The target was endoribonuclease YbeY from the Patescibacteria group.

Target sequence: MTDNFEVLNMTKGTLPSVPFEKIKTAILGEKYDLSLVFCGNRKSRELNRTYRDKDYPTNVLSFPLDKKSGEIFINPHVAKREASKFDKNYKNFVGFLFIHGCLHLKGMEHGSTMEKAELKFCKEFGI

Starting nanobody, numbered sequentially: EVQLVESGGGLVQAGGSLRLSCVASGINSKLYDAAWYRQPPGNERDWVATIIVRLTTYADSVKGRFTVSRDNAKNTLYLQMNSLEPEDTATYYCWDDRRKIWGQGTLVTVSS

A model of the two together, with the target as the first chain:
Amino acid sequence: MTDNFEVLNMTKGTLPSVPFEKIKTAILGEKYDLSLVFCGNRKSRELNRTYRDKDYPTNVLSFPLDKKSGEIFINPHVAKREASKFDKNYKNFVGFLFIHGCLHLKGMEHGSTMEKAELKFCKEFGI
Amino acid sequence: EVQLVESGGGLVQAGGSLRLSCVASGINSKLYDAAWYRQPPGNERDWVATIIVRLTTYADSVKGRFTVSRDNAKNTLYLQMNSLEPEDTATYYCWDDRRKIWGQGTLVTVSS
């Protein structure tokens, strides 16, 4: 792990072989201080309720901490369940969720510009 | 076995500051998903603050006055308490959410 990128798995099981650090660097730059946290349904639901006023677990949540740092939470349980709805296997869907989270931290909003950026980075990293 | 030991409590005048520490010991004892709770005399434990890696969350009653932080090298969780008021008087407990364990607590008394 570099000083600017940390991955923590708070769940049981192994993480998919997504090139998280390369994706983070491509979207946010080497100096952006990012934590990627894999959490289960209970923690995901708690965060979603607290910060989004939604009382259910979700697949990804992104939190800017300051101008050059952030934290992304991915729920592998929800991601596994939802991957086929997006025509992706589990590994590629986790990669997509991470790209999505990084683009939000970069300041993008949902819309055609973000969707184009998502397609670009998914193609670049084979996701 | 992982153990949590709080320290730093004591008597302080209203408006003052204290820093609490919670040291985790044992194999794989890192405190990535942790919280502070407090139990005022004769009352139930109330949530104070949570830290998940870097994301922090605070009870409304302590926002702007309390700061939770973590030193990974020392396996220590901190609670910096500023602008203390008599209502902050309580035994403060460290909670490890991943392992579901409590510390023994440290008493903070805020005099008027």

All structures and outcomes here were computed, not measured.

The first candidate put valine in place of the binder's Ile52, a CDR2 residue resting against target Lys43 and Phe73. Predicted binding improved, making this the incumbent. Valine kept both partners, so the contacts did not explain the gain; the smaller side chain may have fitted more easily.

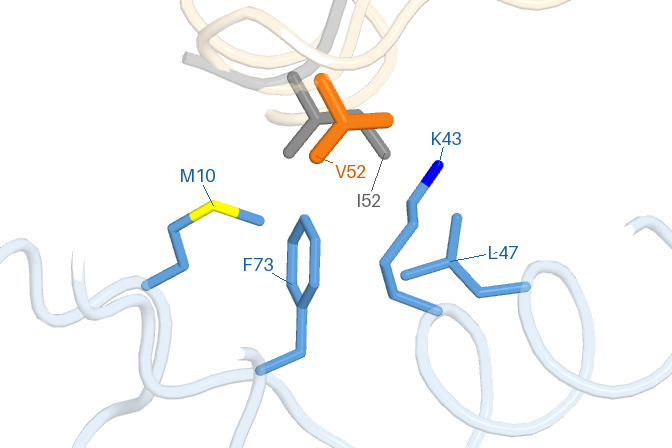
Valine (orange) in place of Ile52 (gray), with target Met10, Lys43, Leu47 and Phe73 (blue). Only one of the repeated predictions is pictured each time, with dashes for its possible hydrogen bonds; only those that persist from model to model count as bonds in the text.

Next came tryptophan in place of both Tyr32 and Arg54, methionine in place of Leu55 and serine in place of Thr57. On the target, Tyr32 had touched Leu8, Arg54 had bonded with Asp33, Ser35 and Glu71, Leu55 had nestled among Tyr51, Phe63 and Phe73, and Thr57 had hydrogen-bonded to Tyr51. The candidate underperformed badly in silico. No reliable pose emerged; losing arginine's salt bridge was one plausible cause.

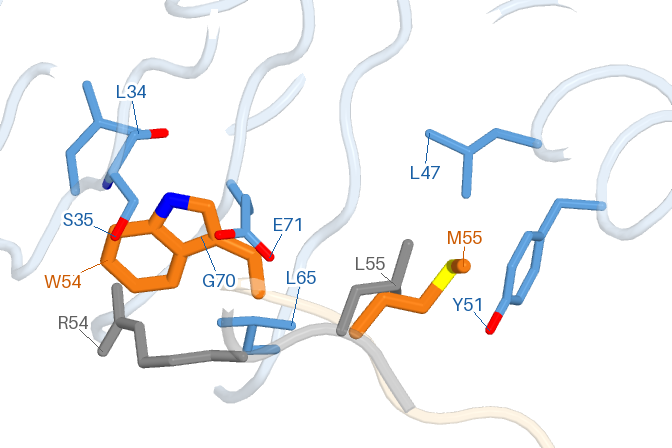
Tryptophan in place of Arg54 and methionine in place of Leu55, overlaid on the incumbent's pose near target Ser35, Tyr51 and Glu71.

The third candidate had arginine in place of Lys30, leucine in place of Tyr32 and isoleucine in place of Thr56. Lys30 had lacked a steady partner, Tyr32 had touched target Leu8, and Thr56's backbone had hydrogen-bonded to target Tyr51. It came out ahead in the prediction and became the incumbent. Arg30 formed a salt bridge with target Glu6, and Leu32 covered target Leu8 and Met10. These CDR1 gains probably outweighed Ile56 merely grazing Tyr51.

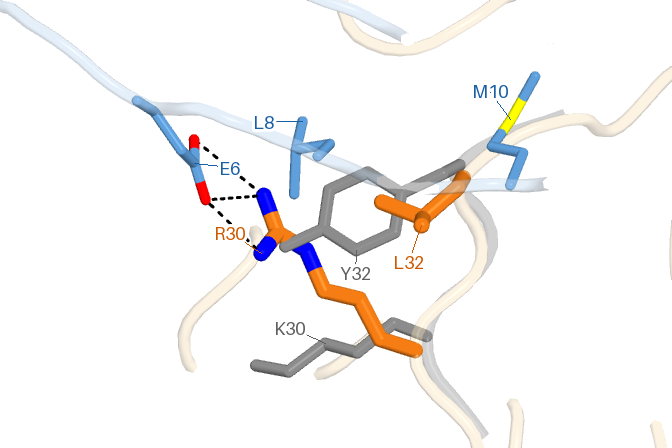
Leucine in place of Tyr32 and arginine in place of Lys30, with target Glu6, Leu8 and Met10.

The fourth put asparagine in place of Arg30 and Val53, arginine in place of Val52 and valine in place of Thr57. Their target partners had been Glu6 for Arg30; Met10, Lys43 and Phe73 for Val52; Leu8, Val37 and Glu71 for Val53; and Tyr51 for Thr57. Predicted binding was greatly reduced. The complex was uncertain, perhaps because polar side chains suited the two valine sites poorly.

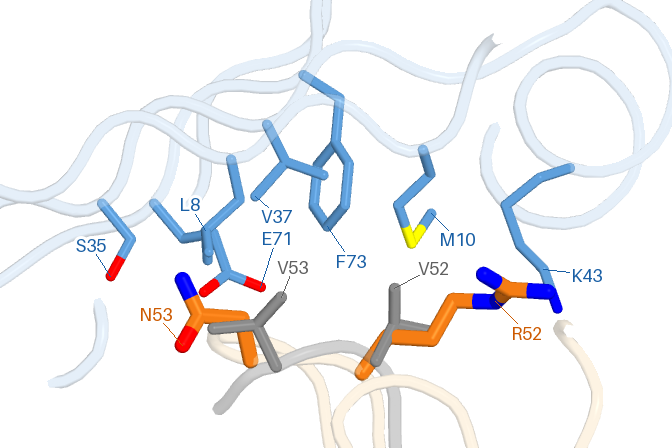
Arginine in place of Val52 and asparagine in place of Val53, overlaid on the incumbent's pose near target Leu8, Lys43 and Phe73.

Asparagine in place of Arg99 altered a CDR3 residue with no lasting target contact. This candidate was inferior by the score. Asparagine found no partner either, but binder Leu32 lost target Met10, suggesting an indirect effect.

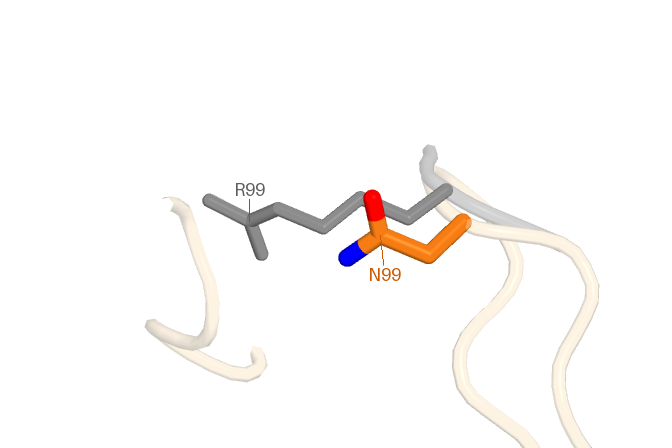
Asparagine in place of Arg99, with no target residue near enough to draw.

The sixth candidate combined glutamate in place of Asp33, proline in place of Val53, lysine in place of Arg54 and valine in place of Leu55. Binder Asp33 had salt-bridged target Lys43, while the other three had lined target Glu71, two through backbone hydrogen bonds. It came out far behind in the prediction. There was no dependable pose, and proline may have distorted that backbone pairing.

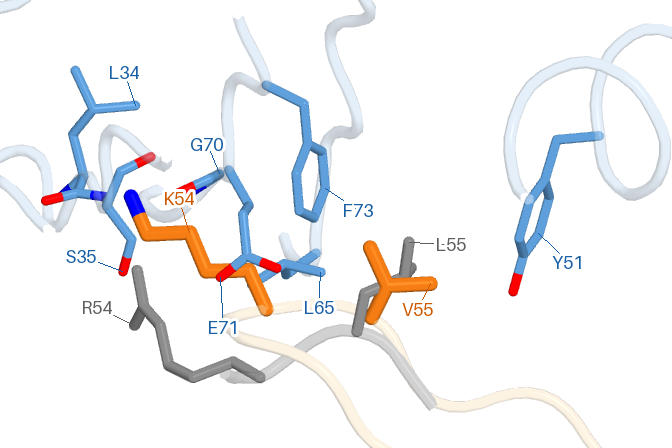
Lysine in place of Arg54 and valine in place of Leu55, overlaid on the incumbent's pose near target Ser35, Glu71 and Phe73.

Then came tyrosine in place of Asp33, lysine in place of Val52 and histidine in place of Leu55. The first two originals had touched target Lys43, and the last two target Phe73. This was expected to be a much weaker binder. It could not be placed confidently; removing an acid and adding a positive charge beside Lys43 was probably unfavorable.

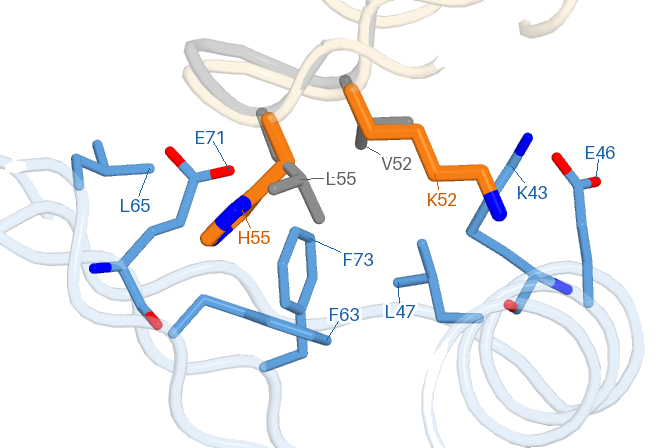
Histidine in place of Leu55 and lysine in place of Val52, overlaid on the incumbent's pose near target Lys43, Phe63 and Phe73.

The eighth candidate carried asparagine in place of Arg30, valine in place of Thr57 and proline in place of Arg98, whose respective target partners had been Glu6, Tyr51 and Met10. Predicted binding was reduced. The Glu6 bridge disappeared, Val57 touched Tyr51 without a hydrogen bond, and neither Pro98 nor binder Leu32 held Met10. Binder Arg54 also lost hydrogen bonds to the target backbone, so the cost may have been shared.

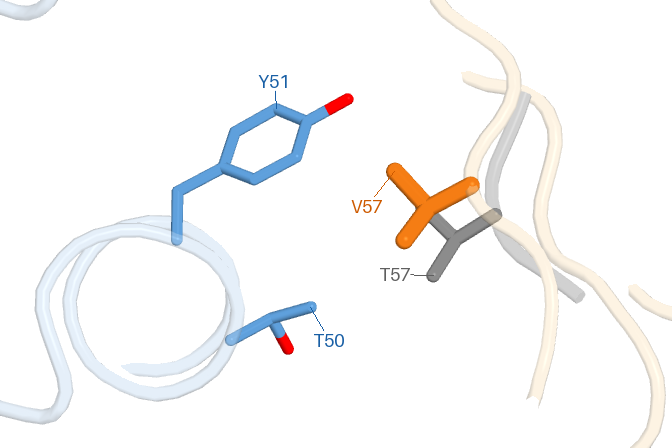
Valine in place of Thr57, with target Thr50 and Tyr51.

Isoleucine in place of Val52 restored the starting residue where valine had touched target Met10, Lys43 and Phe73. It underperformed in silico. Isoleucine traded Met10 for target Leu47, suggesting that one extra carbon shifted the packing unfavorably.

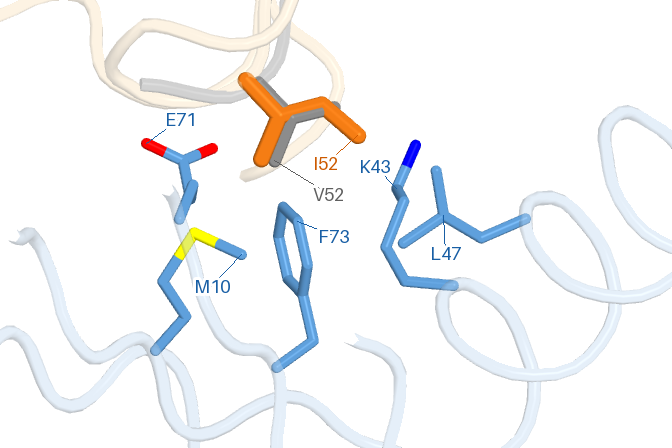
Isoleucine in place of Val52, with target Met10, Lys43, Leu47 and Phe73.

The tenth candidate put tyrosine in place of Leu32 and Val52, asparagine in place of Asp33 and leucine in place of Asp97. Leu32 and Val52 had shared target Met10, and both aspartates had salt-bridged target Lys43. By the score it was far inferior. No trustworthy pose formed, plausibly through crowding and the loss of both charges.

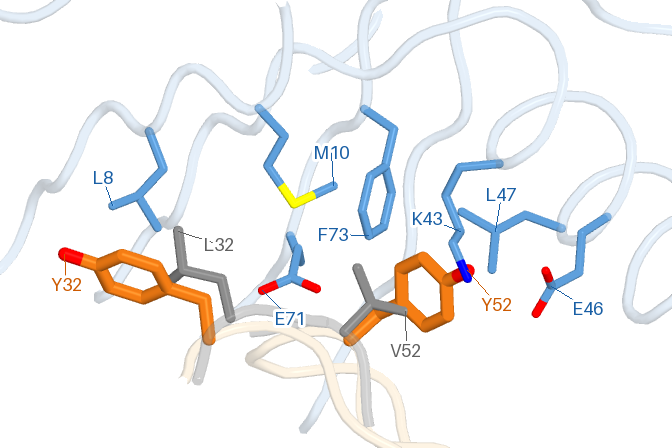
Tyrosine in place of Val52 and Leu32, overlaid on the incumbent's pose near target Leu8, Met10 and Phe73.

The next had valine in place of Ile56, tyrosine in place of Thr57, leucine in place of Arg98 and glutamate in place of Lys100. On the target, Ile56 had grazed Tyr51, Thr57 had hydrogen-bonded to it, Arg98 had touched Met10, and Lys100 had sat near the similarly charged Arg42. This candidate outperformed the incumbent in silico and succeeded it. Tyr57 lay along the target helix at Glu46, Leu47, Thr50 and Tyr51, hydrogen-bonding to Glu46. Leu98 kept Met10, while Val56 and Glu100 only brushed Tyr51 and Arg42, respectively. Broader helix coverage and relief of repulsion could both have helped.

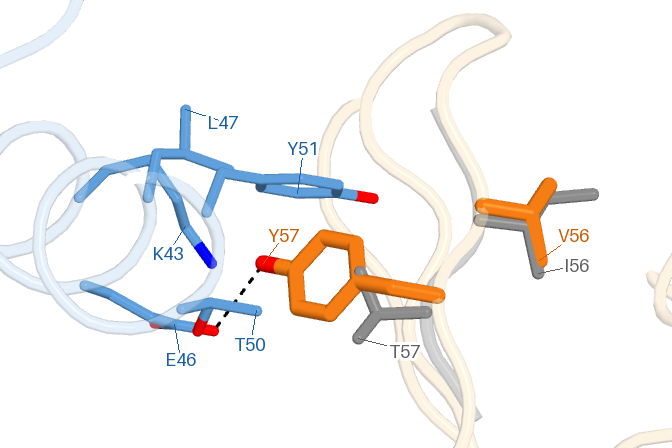
Tyrosine in place of Thr57 and valine in place of Ile56, with target Glu46, Leu47, Thr50 and Tyr51.

The twelfth used phenylalanine in place of Asp33, isoleucine in place of binder Thr50 and glycine in place of Tyr57. These had respectively held target Met10 and Lys43, skimmed target Lys43 and Glu46, and covered the helix. Predicted binding fell sharply. The pose was unreliable, with the removal of the acid and the tyrosine ring as likely contributors.

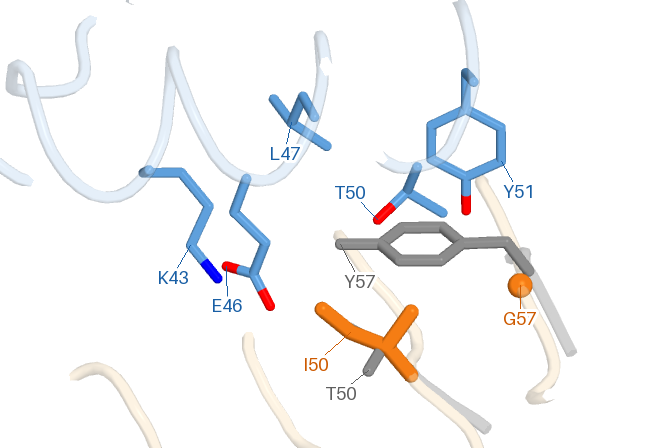
Glycine in place of Tyr57 and isoleucine in place of binder Thr50, with target Lys43, Glu46 and Tyr51.

Lysine in place of Leu98 changed a side chain leaning on target Met10. The prediction put this candidate far behind. Lysine made no stable contact, so lost hydrophobic packing probably mattered. Charge alone seemed an insufficient explanation, since arginine had reached Met10 from here.

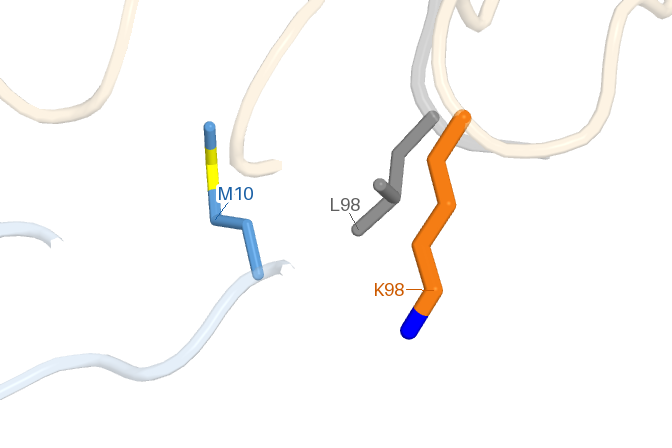
Lysine in place of Leu98, with target Met10.

Threonine in place of binder Asp33 altered the CDR1 residue that had touched target Met10 and salt-bridged Lys43. The candidate was expected to bind far more weakly. This replacement alone left no convincing pose, suggesting that the carboxylate helped anchor the interface.

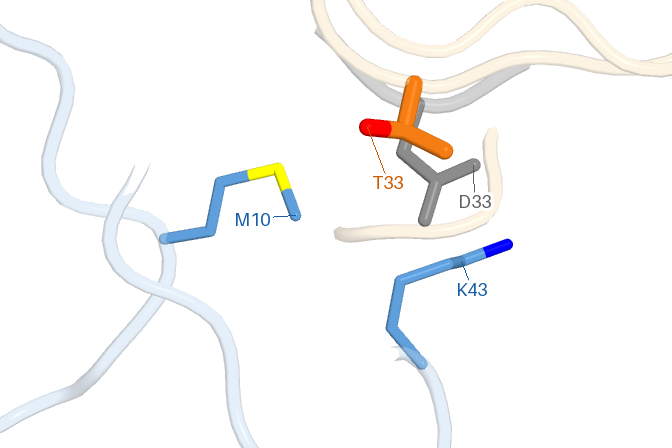
Threonine in place of Asp33, overlaid on the incumbent's pose near target Met10 and Lys43.

Another candidate had tryptophan in place of Asp33, phenylalanine in place of Tyr57, serine in place of Asp97 and aspartate in place of Glu100. On the target, both original aspartates had paired with Lys43, Asp97 also with Arg42, while Tyr57 had bonded to Glu46 and Glu100 had brushed Arg42. It underperformed heavily in silico. Trp33 packed widely, reaching target Cys39, Leu47 and Phe73 and hydrogen-bonding to Glu46. However, Phe57 lost its hydrogen bond, Ser97 offered Lys43 only a hydrogen bond, and Asp100 had no steady partner. Extra bulk apparently could not make up for the salt bridges.

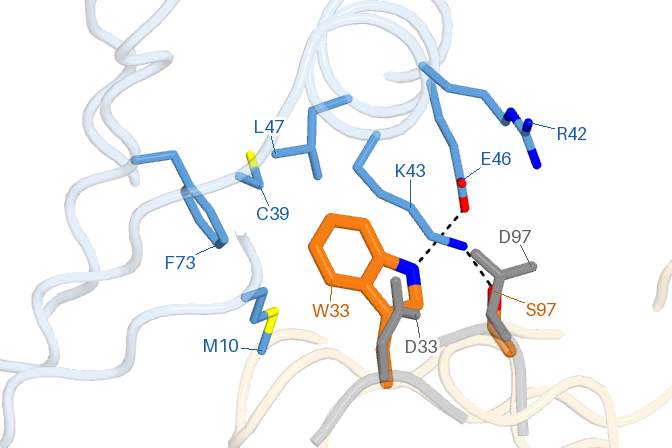
Tryptophan in place of Asp33 and serine in place of Asp97, with target Arg42, Lys43 and Glu46.

The sixteenth put glutamate in place of Arg30, valine in place of Leu55 and glycine in place of Leu98. These had engaged, respectively, the target's Glu6, its aromatic cluster around Phe63, and Met10. Predicted binding was greatly reduced. No pose was credible; repulsion from Glu6 and diminished hydrophobic packing were both possible causes.

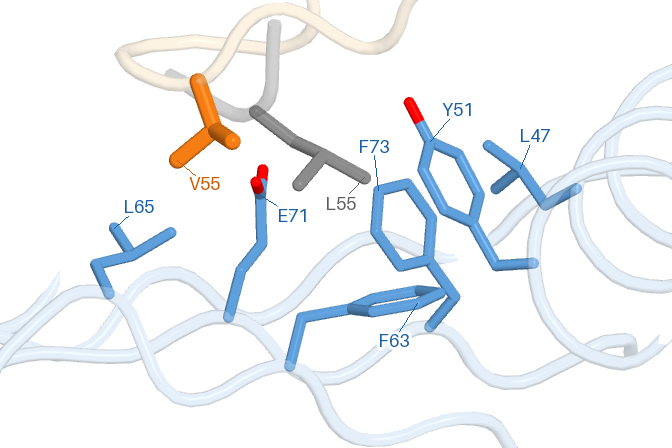
Valine in place of Leu55, with target Tyr51, Phe63, Leu65 and Phe73.

The best design was the eleventh candidate, far ahead of the start in the prediction. It carried the replacements Arg30, Leu32, Val52, Val56, Tyr57, Leu98 and Glu100.

Final sequence: EVQLVESGGGLVQAGGSLRLSCVASGINSRLLDAAWYRQPPGNERDWVATIVVRLVYYADSVKGRFTVSRDNAKNTLYLQMNSLEPEDTATYYCWDDLREIWGQGTLVTVSS

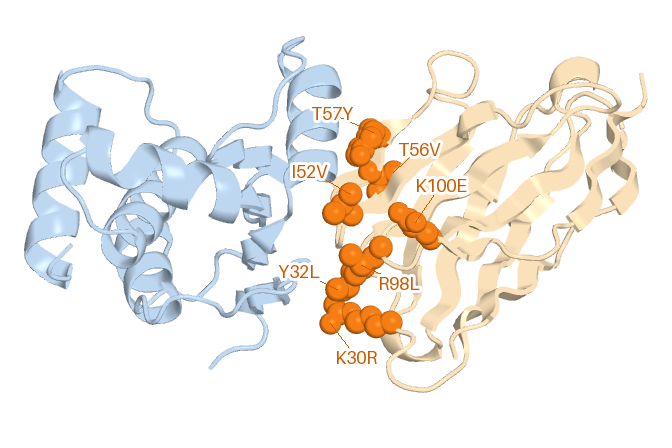
The final complex, with the target pale blue, the binder pale orange and side chains differing from the start as orange spheres.

The predictions favored a binder with complementary charges: Asp33 and Asp97 facing target Lys43, Asp97 also facing Arg42, Arg30 facing target Glu6, and Arg54 facing target Asp33. They also favored aliphatic side chains at binder positions 32, 52, 53 and 98 around target Leu8 and Met10, leucine at 55 in the aromatic cluster, and tyrosine at 57 along the helix, with the backbone at 54 and 55 bonded to target Glu71.

Single replacements directly supported binder Asp33, Val52, Leu98 and Arg99; the other preferences rested on contacts and grouped changes. The predictions argued against removing the acid at 33, enlarging 52 or giving up the packing at 98, and more tentatively against disturbing 53 through 55 or placing positive charge beside target Arg42 and Lys43.